# Designing a minibinder against a DUF29 domain-containing protein

Target, a DUF29 domain-containing protein: MAEEWYPFNGVNIMSNLYETDYQQWLSNQVALLRNHHFDQLDLENLLEDLELGIESKVDNLERFLTNLILHLLKCDYQTTVLRDSVATERVINGWLNSIDNARREINKLMRKNACLERRVEGALNGAYPDAKEGAIGEMNRHIPTKCPKLDNSSFPDTCPWSYEKLMEKDWYPLNGVEL

Starting binder: SQEKLIEIVDDLIEFYASFIENNADDDDDDDDDDDDDDDDDEELENMKFNLQILLQIKSYLSQ

The two are predicted to dock like this:
Amino acid sequence: MAEEWYPFNGVNIMSNLYETDYQQWLSNQVALLRNHHFDQLDLENLLEDLELGIESKVDNLERFLTNLILHLLKCDYQTTVLRDSVATERVINGWLNSIDNARREINKLMRKNACLERRVEGALNGAYPDAKEGAIGEMNRHIPTKCPKLDNSSFPDTCPWSYEKLMEKDWYPLNGVEL
Amino acid sequence: SQEKLIEIVDDLIEFYASFIENNADDDDDDDDDDDDDDDDDEELENMKFNLQILLQIKSYLSQ
Repeated sequence: MAEEWYPFNGVNIMSNLYETDYQQWLSNQVALLRNHHFDQLDLENLLEDLELGIESKVDNLERFLTNLILHLLKCDYQTTVLRDSVATERVINGWLNSIDNARREINKLMRKNACLERRVEGALNGAYPDAKEGAIGEMNRHIPTKCPKLDNSSFPDTCPWSYEKLMEKDWYPLNGVEL
Repeated sequence: SQEKLIEIVDDLIEFYASFIENNADDDDDDDDDDDDDDDDDEELENMKFNLQILLQIKSYLSQ
């Protein structure tokens, strides 16, 4: 007996259904559409629901780009600043696999959702700060204690690669290091 | 405003119609690397359903 029942208010009850019983809400909206009762549609929630379908895919793109850029930054640092390390070749191979996986996920997403092309620049710009922060943190756990630690000056303030470069097949920032 | 609503609806129509076009003949030939895609078939039907909703809304807003 946690809460009291409130009197029915048709407008308020119809507005809340989207959050409390989505399937019934959708069924009601479909019935309104079929019967041409357009003035009764919950248009605000219908459009919001449809937009969430797009935004979910944009969020996935940004997450995959974050992972891709993070590993590209690590490869670039390892093959420039740390290039003479005995571990360079072994470490890089693991990160190449992560790059390949991220590229596959992005390609799959874009193949199914070609209209996302116009959202790519925003997703890239959103991804880079987190990718940079992640790369700094992961490299600082990786490098020898005698090496200076990375900080915000270790990587550019904005992504150094275009989307086209990020997605270039078989390209990696190896800076002449052979595997 | 109604004009802004029509713009929102048009953007959504473009998204859902583009998805349907890109995925309409997916099992045509191809490469068999894609494992089992039951979710893809259900997603395509959901996109088609949502496009029909959008087209009806557009028709109403354009009266």

All structures and binding outcomes here are computed predictions, not measurements.

## Trial 1

Leu5His/Met47Glu alters the starting binder, our first reference, where Leu5 rests on target Leu43 and Leu47 and Met47 grazes target Lys57. If tested, it is predicted to come out behind the reference. His5 keeps both contacts and Glu47 forms a salt bridge with Lys57, so the cost may lie in setting polar histidine against leucines.

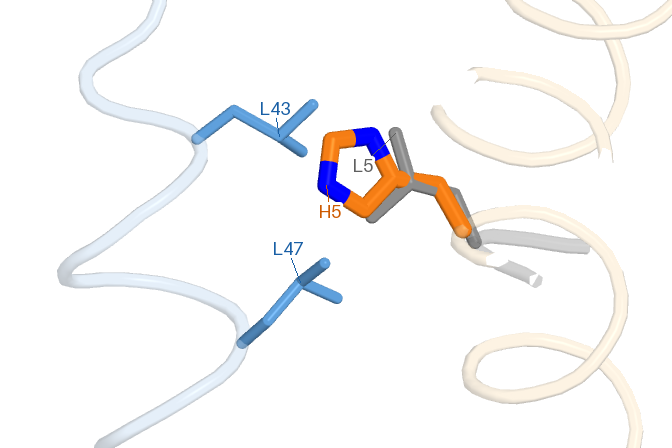
Leu5His, with the old side chain gray, the new one orange, and target Leu43 and Leu47 blue. In every panel, a dashed line is a polar contact in that particular model; a bond that most other predictions lack is treated as absent in the text.

## Trial 2

Ser18Phe/Phe49Ile replaces a serine skimming target Ala114 and Cys115 and a ring against target Val30. The variant shows greatly reduced predicted binding. Phe18 settles against Ala114 and Cys115, but Ile49 loses Val30. Isoleucine may lack the reach, or position 18 may suit bulk poorly.

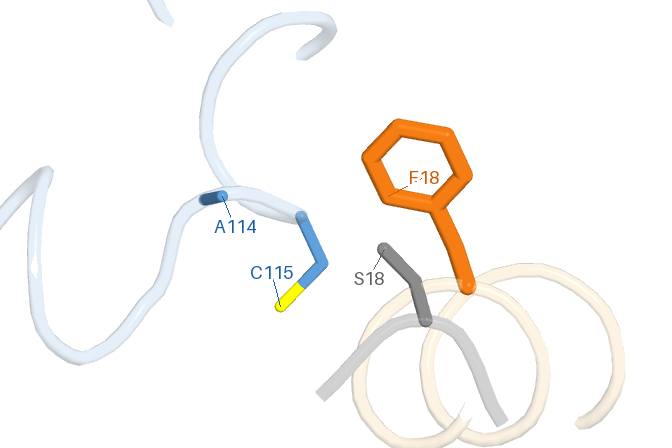
Ser18Phe beside target Ala114 and Cys115.

## Trial 3

Ile20Val/Asp26Ile changes two residues without lasting target contacts. Its predicted effect on binding is an improvement, and this design becomes the reference.

Neither new residue holds a contact either. Elsewhere, binder Phe15 gains target Leu116 and binder Tyr16 gains target Ile54, while binder Asp34 loses its salt bridge to target Arg111. Trial 1 shares these shifts, so they do not explain the gain.

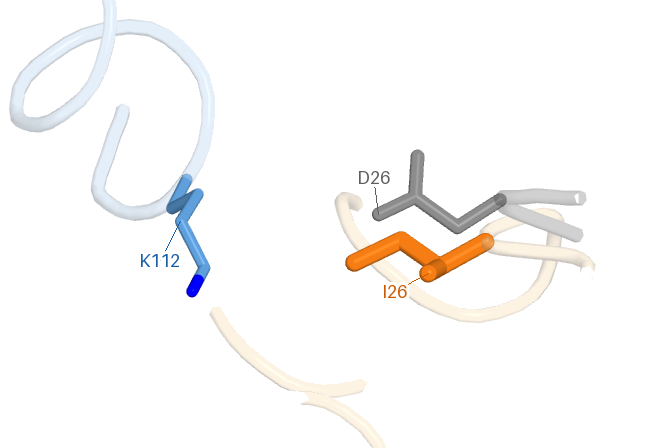
Asp26Ile with target Lys112.

## Trial 4

Ser18Gly/Asn22Asp replaces residues that brush the target, Ser18 at Ala114 and Cys115, and Asn22 along Arg111 to Ala114. If tested, it is expected to fall behind the reference. Asp22 hydrogen-bonds to the Ala114 backbone, but Gly18 loses contact, and binder Glu43 loses a salt bridge to target Lys112. These losses may outweigh the new bond.

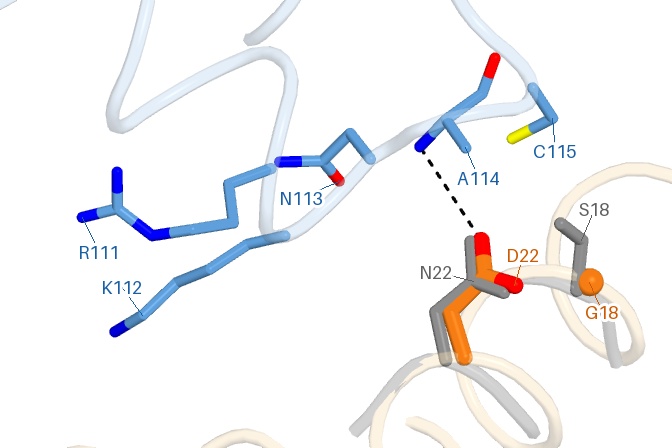
Ser18Gly/Asn22Asp beside target Arg111 through Cys115.

## Trial 5

In Glu14Asp/Tyr60Trp, the original glutamate touches target Cys115 and pairs with target Arg118, while the tyrosine lies against target Phe38. The variant shows essentially unchanged predicted binding, so the reference stays. Asp14 loses Cys115 but keeps the salt bridge, and Trp60 keeps Phe38. Preserving charge and aromatic character seems sufficient.

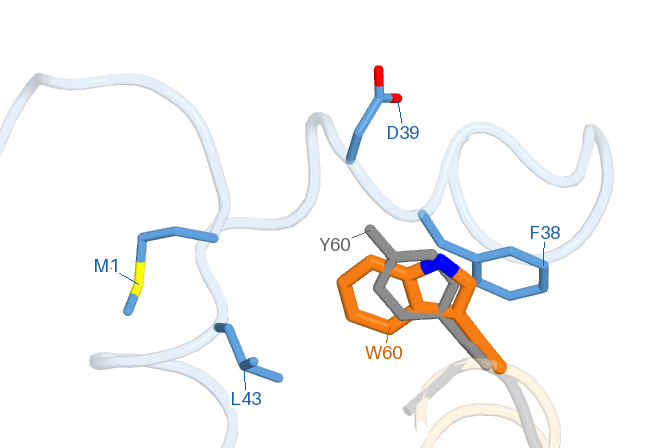
Tyr60Trp near target Phe38, Asp39 and Leu43.

## Trial 6

Next is Leu12Gln/Ser18Gly/Asn22Ser/Asn23Leu. Binder Leu12 contacts target Leu50, Glu51 and Ile54; Ser18 and Asn22 skim the target around Ala114; Asn23 touches target Lys112 and hydrogen-bonds to its backbone. The predicted effect on binding is an improvement, and all four replacements enter the reference.

Gln12 retains Leu50 and Ile54 while hydrogen-bonding to target Glu51 and the target Leu47 backbone. Ser22 bonds to the Ala114 backbone, Ser22 and Leu23 lie against Lys112, and Gly18 grazes target Cys115. Binder Asp11 gains a salt bridge to target Arg118, binder Phe15 trades target Lys57 and Leu116 for Arg118 and Arg119, and binder Phe19 leaves Lys112. Glutamine plausibly suits its partly polar surroundings, though no replacement can be credited alone.

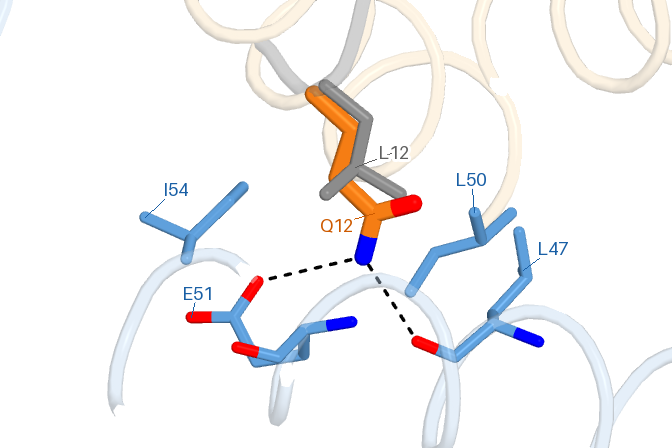
Leu12Gln among target Leu47, Leu50, Glu51 and Ile54.

## Trial 7

Tyr16Met/Phe19Met exchanges two rings. Tyr16 contacts target Leu50 and Ile54 and hydrogen-bonds to the Leu50 backbone; Phe19 touches target Ile54, Lys57, Asn113, Cys115 and Leu116. If tested, the pair is predicted to fall far behind the reference. The binder cannot be placed reliably, suggesting that flexible methionine poorly replaces at least one ring.

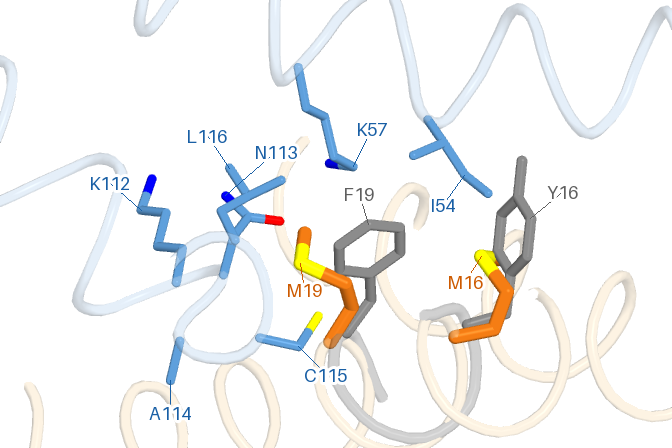
Tyr16Met/Phe19Met laid onto the earlier design's pose, near target Ile54, Lys57 and Lys112 through Leu116.

## Trial 8

Phe15His/Ile26Ser replaces a ring touching target Ile54, Cys115, Arg118 and Arg119, and an isoleucine now resting on target Arg111 and Lys112. The variant shows sharply reduced predicted binding. Its position is uncertain, but both replacements add polarity and may weaken hydrophobic packing.

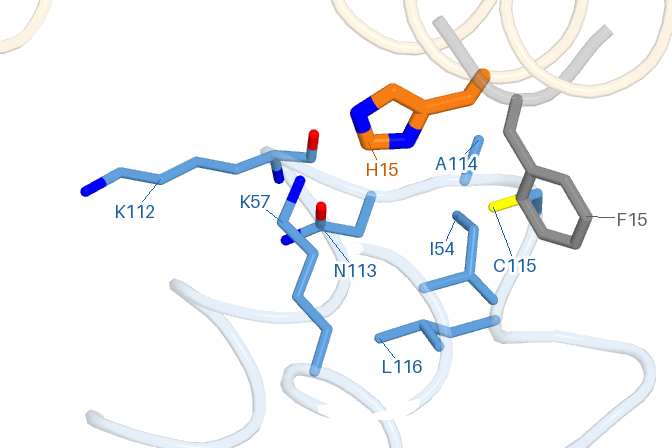
Phe15His near target Ile54, Lys57 and Cys115.

## Trial 9

Ile8Thr/Leu61Met changes residues that only graze target Leu47 and Leu43, respectively. The predicted effect on binding is about neutral, and neither is kept. Thr8 still grazes Leu47, while Met61 makes no lasting contact. Both positions appear peripheral.

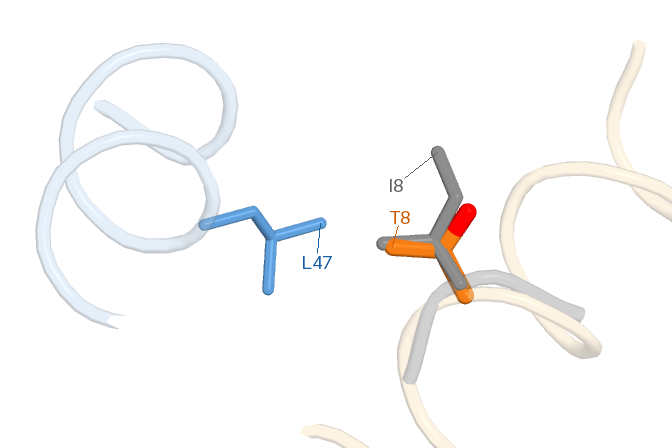
Ile8Thr beside target Leu47.

## Trial 10

Consider Ile8Ala/Asp11Glu/Gln56Glu/Tyr60Gly. Binder Ile8 brushes target Leu47, Asp11 pairs with target Arg118 near the like-charged target Glu51, and Gln56 and Tyr60 rest on target Leu33 and Phe38, respectively. If tested, this set is expected to trail the reference. Ala8 loses contact, and the other three keep only glancing ones. The lost salt bridge and thinner packing may both contribute.

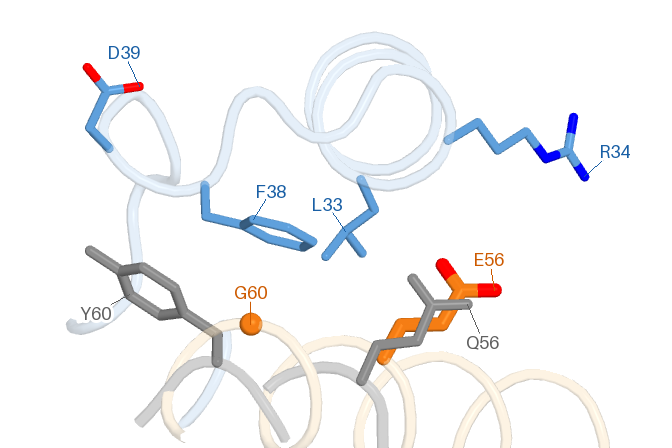
Gln56Glu/Tyr60Gly near target Leu33 and Phe38.

## Trial 11

Phe19Asp/Ile26Gln/Glu43Tyr/Asn50Tyr alters the ring between target Ile54 and Leu116, the isoleucine on target Arg111 and Lys112, a salt bridge to target Lys57 and a contact with target Leu50. The variant shows far weaker predicted binding. No dependable arrangement emerges. A charge in the largely nonpolar site of Phe19 is one plausible cause.

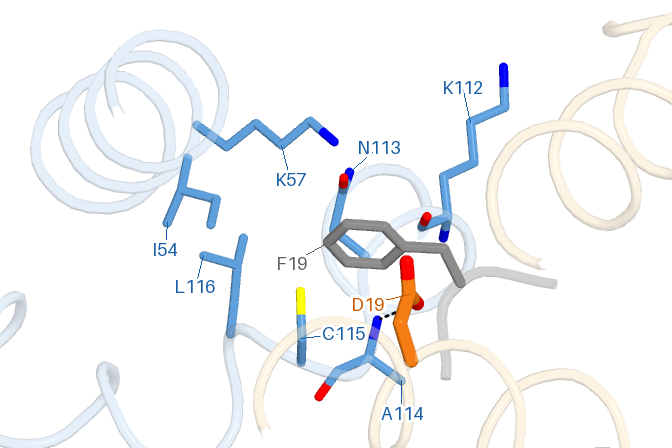
Phe19Asp near target Ile54, Lys57, Cys115 and Leu116.

## Trial 12

In Gln12Leu/Tyr16Gln/Met47Gln/Ile53Val, the outgoing Gln12 hydrogen-bonds to target Leu47 and Glu51, Tyr16 engages target Leu50 and Ile54, Met47 brushes target Lys57, and Ile53 meets target Leu33. The predicted effect on binding, against the reference, is a large reduction.

Leu12 packs without hydrogen bonds, Gln16 merely grazes Ile54, and binder Phe19 loses target Leu116. Gln47 and Val53 preserve the earlier contacts, making positions 12 and 16 the likelier causes.

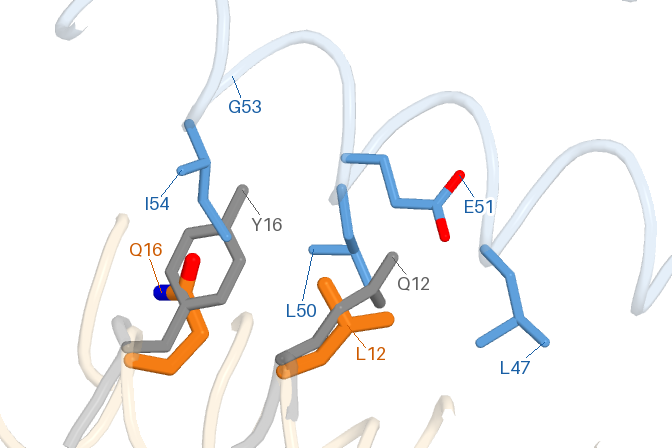
Gln12Leu/Tyr16Gln beside target Leu47, Leu50, Glu51 and Ile54.

## Trial 13

Phe19His/Ile26Val changes the ring spanning target Ile54 and Leu116 and the side chain on target Arg111 and Lys112. If tested, it is predicted to finish far behind the reference. The modelled complex is too uncertain to assign contacts. Valine is a modest change, so histidine's polarity is the stronger suspect.

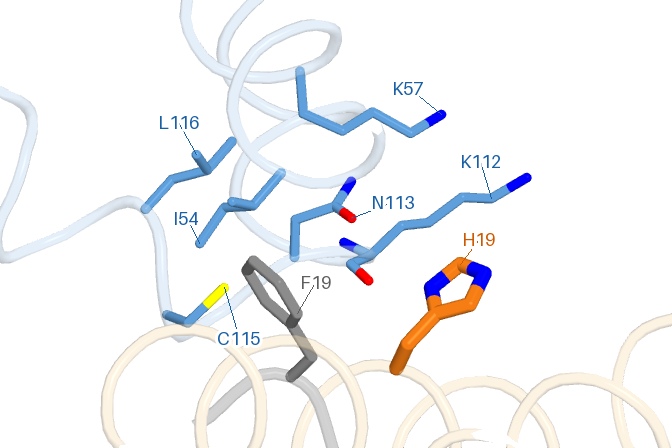
Phe19His near target Ile54, Lys57, Asn113 and Leu116.

## Trial 14

Phe19Leu/Ile57Phe replaces that same ring and a binder isoleucine resting on target Leu43. The variant shows much poorer predicted binding, with no trustworthy placement. Leucine may underfill the ring's site, or binder Phe57 may crowd its neighbours.

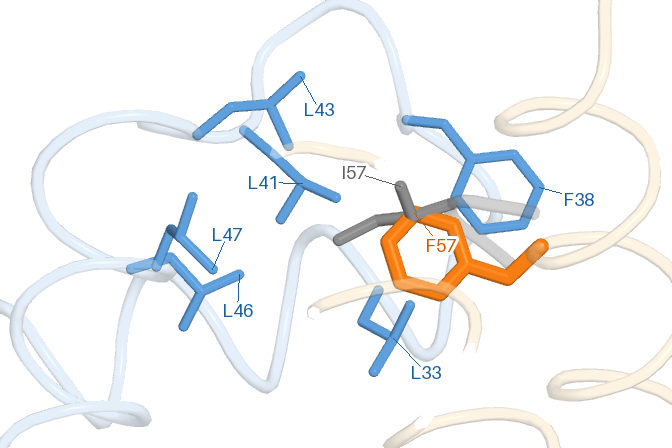
Ile57Phe among target Leu33, Phe38, Leu43 and Leu46.

## Trial 15

Leu5Ile/Phe15Leu/Phe19Leu/Glu43Ala alters a light contact with target Leu47, both rings on target Ile54 and Cys115, and the salt bridge to target Lys57. The predicted effect on binding is a steep reduction. New contacts cannot be read reliably, but hydrophobicity alone may not substitute for broad, flat rings.

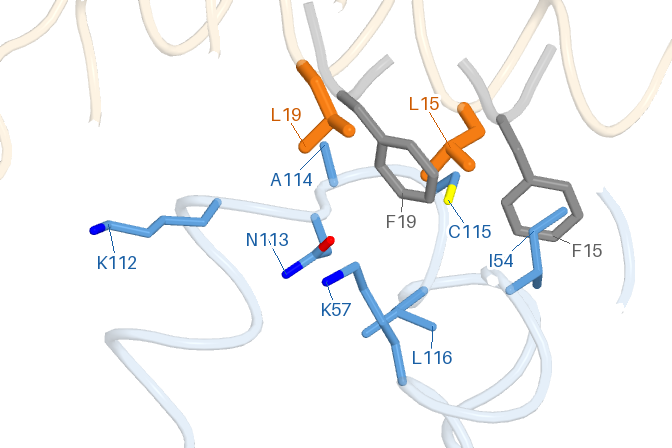
Phe15Leu/Phe19Leu near target Ile54, Lys57 and Cys115.

## Trial 16

Phe15Tyr/Tyr16Lys changes neighbours that share target Ile54, with Tyr16 also bonding to the target Leu50 backbone. If tested, it is expected to lag far behind the reference. The binding geometry is unresolved. The added hydroxyl may fit poorly at position 15, or lysine's charge may be unwelcome against Leu50 and Ile54.

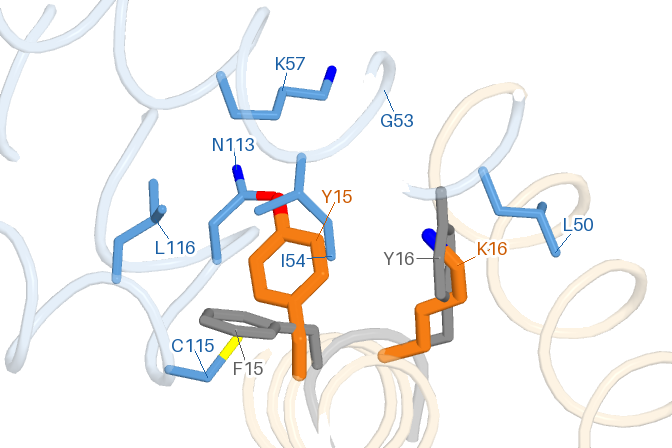
Phe15Tyr/Tyr16Lys near target Leu50, Ile54, Lys57 and Cys115.

## Trial 17

Gln12Glu/Phe15Met/Phe19Leu/Gln56Glu replaces the hydrogen-bond partner of target Leu47 and Glu51, both rings on target Ile54 and Cys115, and a glutamine on target Leu33. The variant shows greatly weakened predicted binding and no convincing complex. Besides the loss of the rings, Glu12 cannot donate glutamine's hydrogen bonds and might repel Glu51.

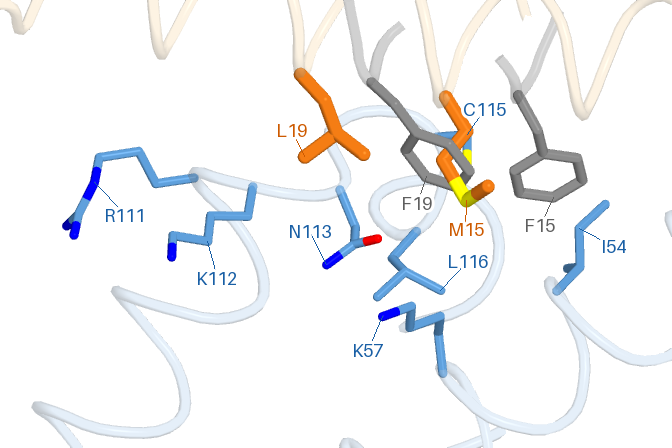
Phe15Met/Phe19Leu near target Ile54, Cys115 and Leu116.

## Trial 18

Tyr16Gln/Tyr60Asn replaces one tyrosine on target Leu50 and Ile54 and another on target Phe38. The predicted effect on binding is a large reduction. The binder's placement is doubtful, perhaps because small amides cannot supply the rings' packing surface. Trial 12 also points toward Tyr16Gln, though neither isolates it.

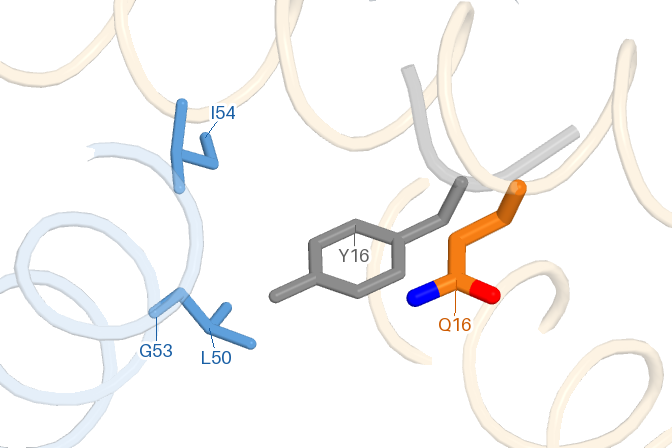
Tyr16Gln beside target Leu50, Gly53 and Ile54.

## What this target wants from a binder

The best predicted design combines Ile20Val/Asp26Ile from trial 3 with Leu12Gln/Ser18Gly/Asn22Ser/Asn23Leu from trial 6: SQEKLIEIVDDQIEFYAGFVESLADIDDDDDDDDDDDDDDDEELENMKFNLQILLQIKSYLSQ

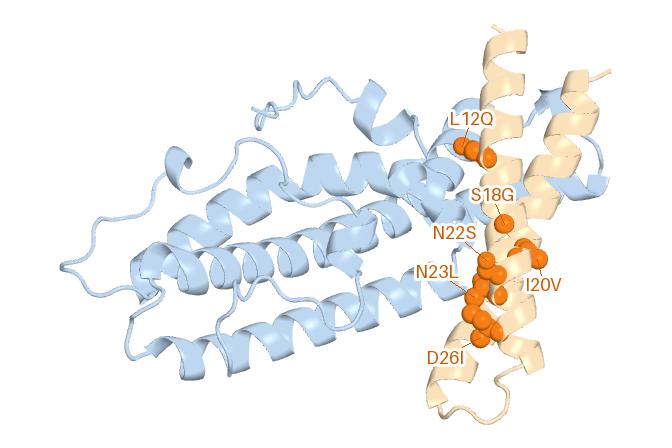
The final complex, with the target pale blue, the binder pale orange and side chains differing from the start as orange spheres.

The predictions favor an aromatic core of binder Phe15, Tyr16 and Phe19 around target Ile54, extending to target Leu50 and Cys115. Every variant altering these rings fares far worse, although each carries several replacements.

Around this core, the favored design has a neutral hydrogen-bond donor at binder position 12, a small polar residue at 22, and hydrophobic side chains at 23 and 26 against target Lys112. Acidic binder residues meet target charges: 11 and 14 pair with Arg118, 40 with Lys112, and 43 with Lys57. On the second helix, binder Phe49, Ile53, Ile57 and an aromatic residue at 60 cover target Val30, Leu33, Leu43 and Phe38, respectively.

The predictions tolerate modest changes at binder positions 8, 14, 60 and 61. They disfavor designs that shrink the central rings, add polarity or charge there, or strip packing from the second helix.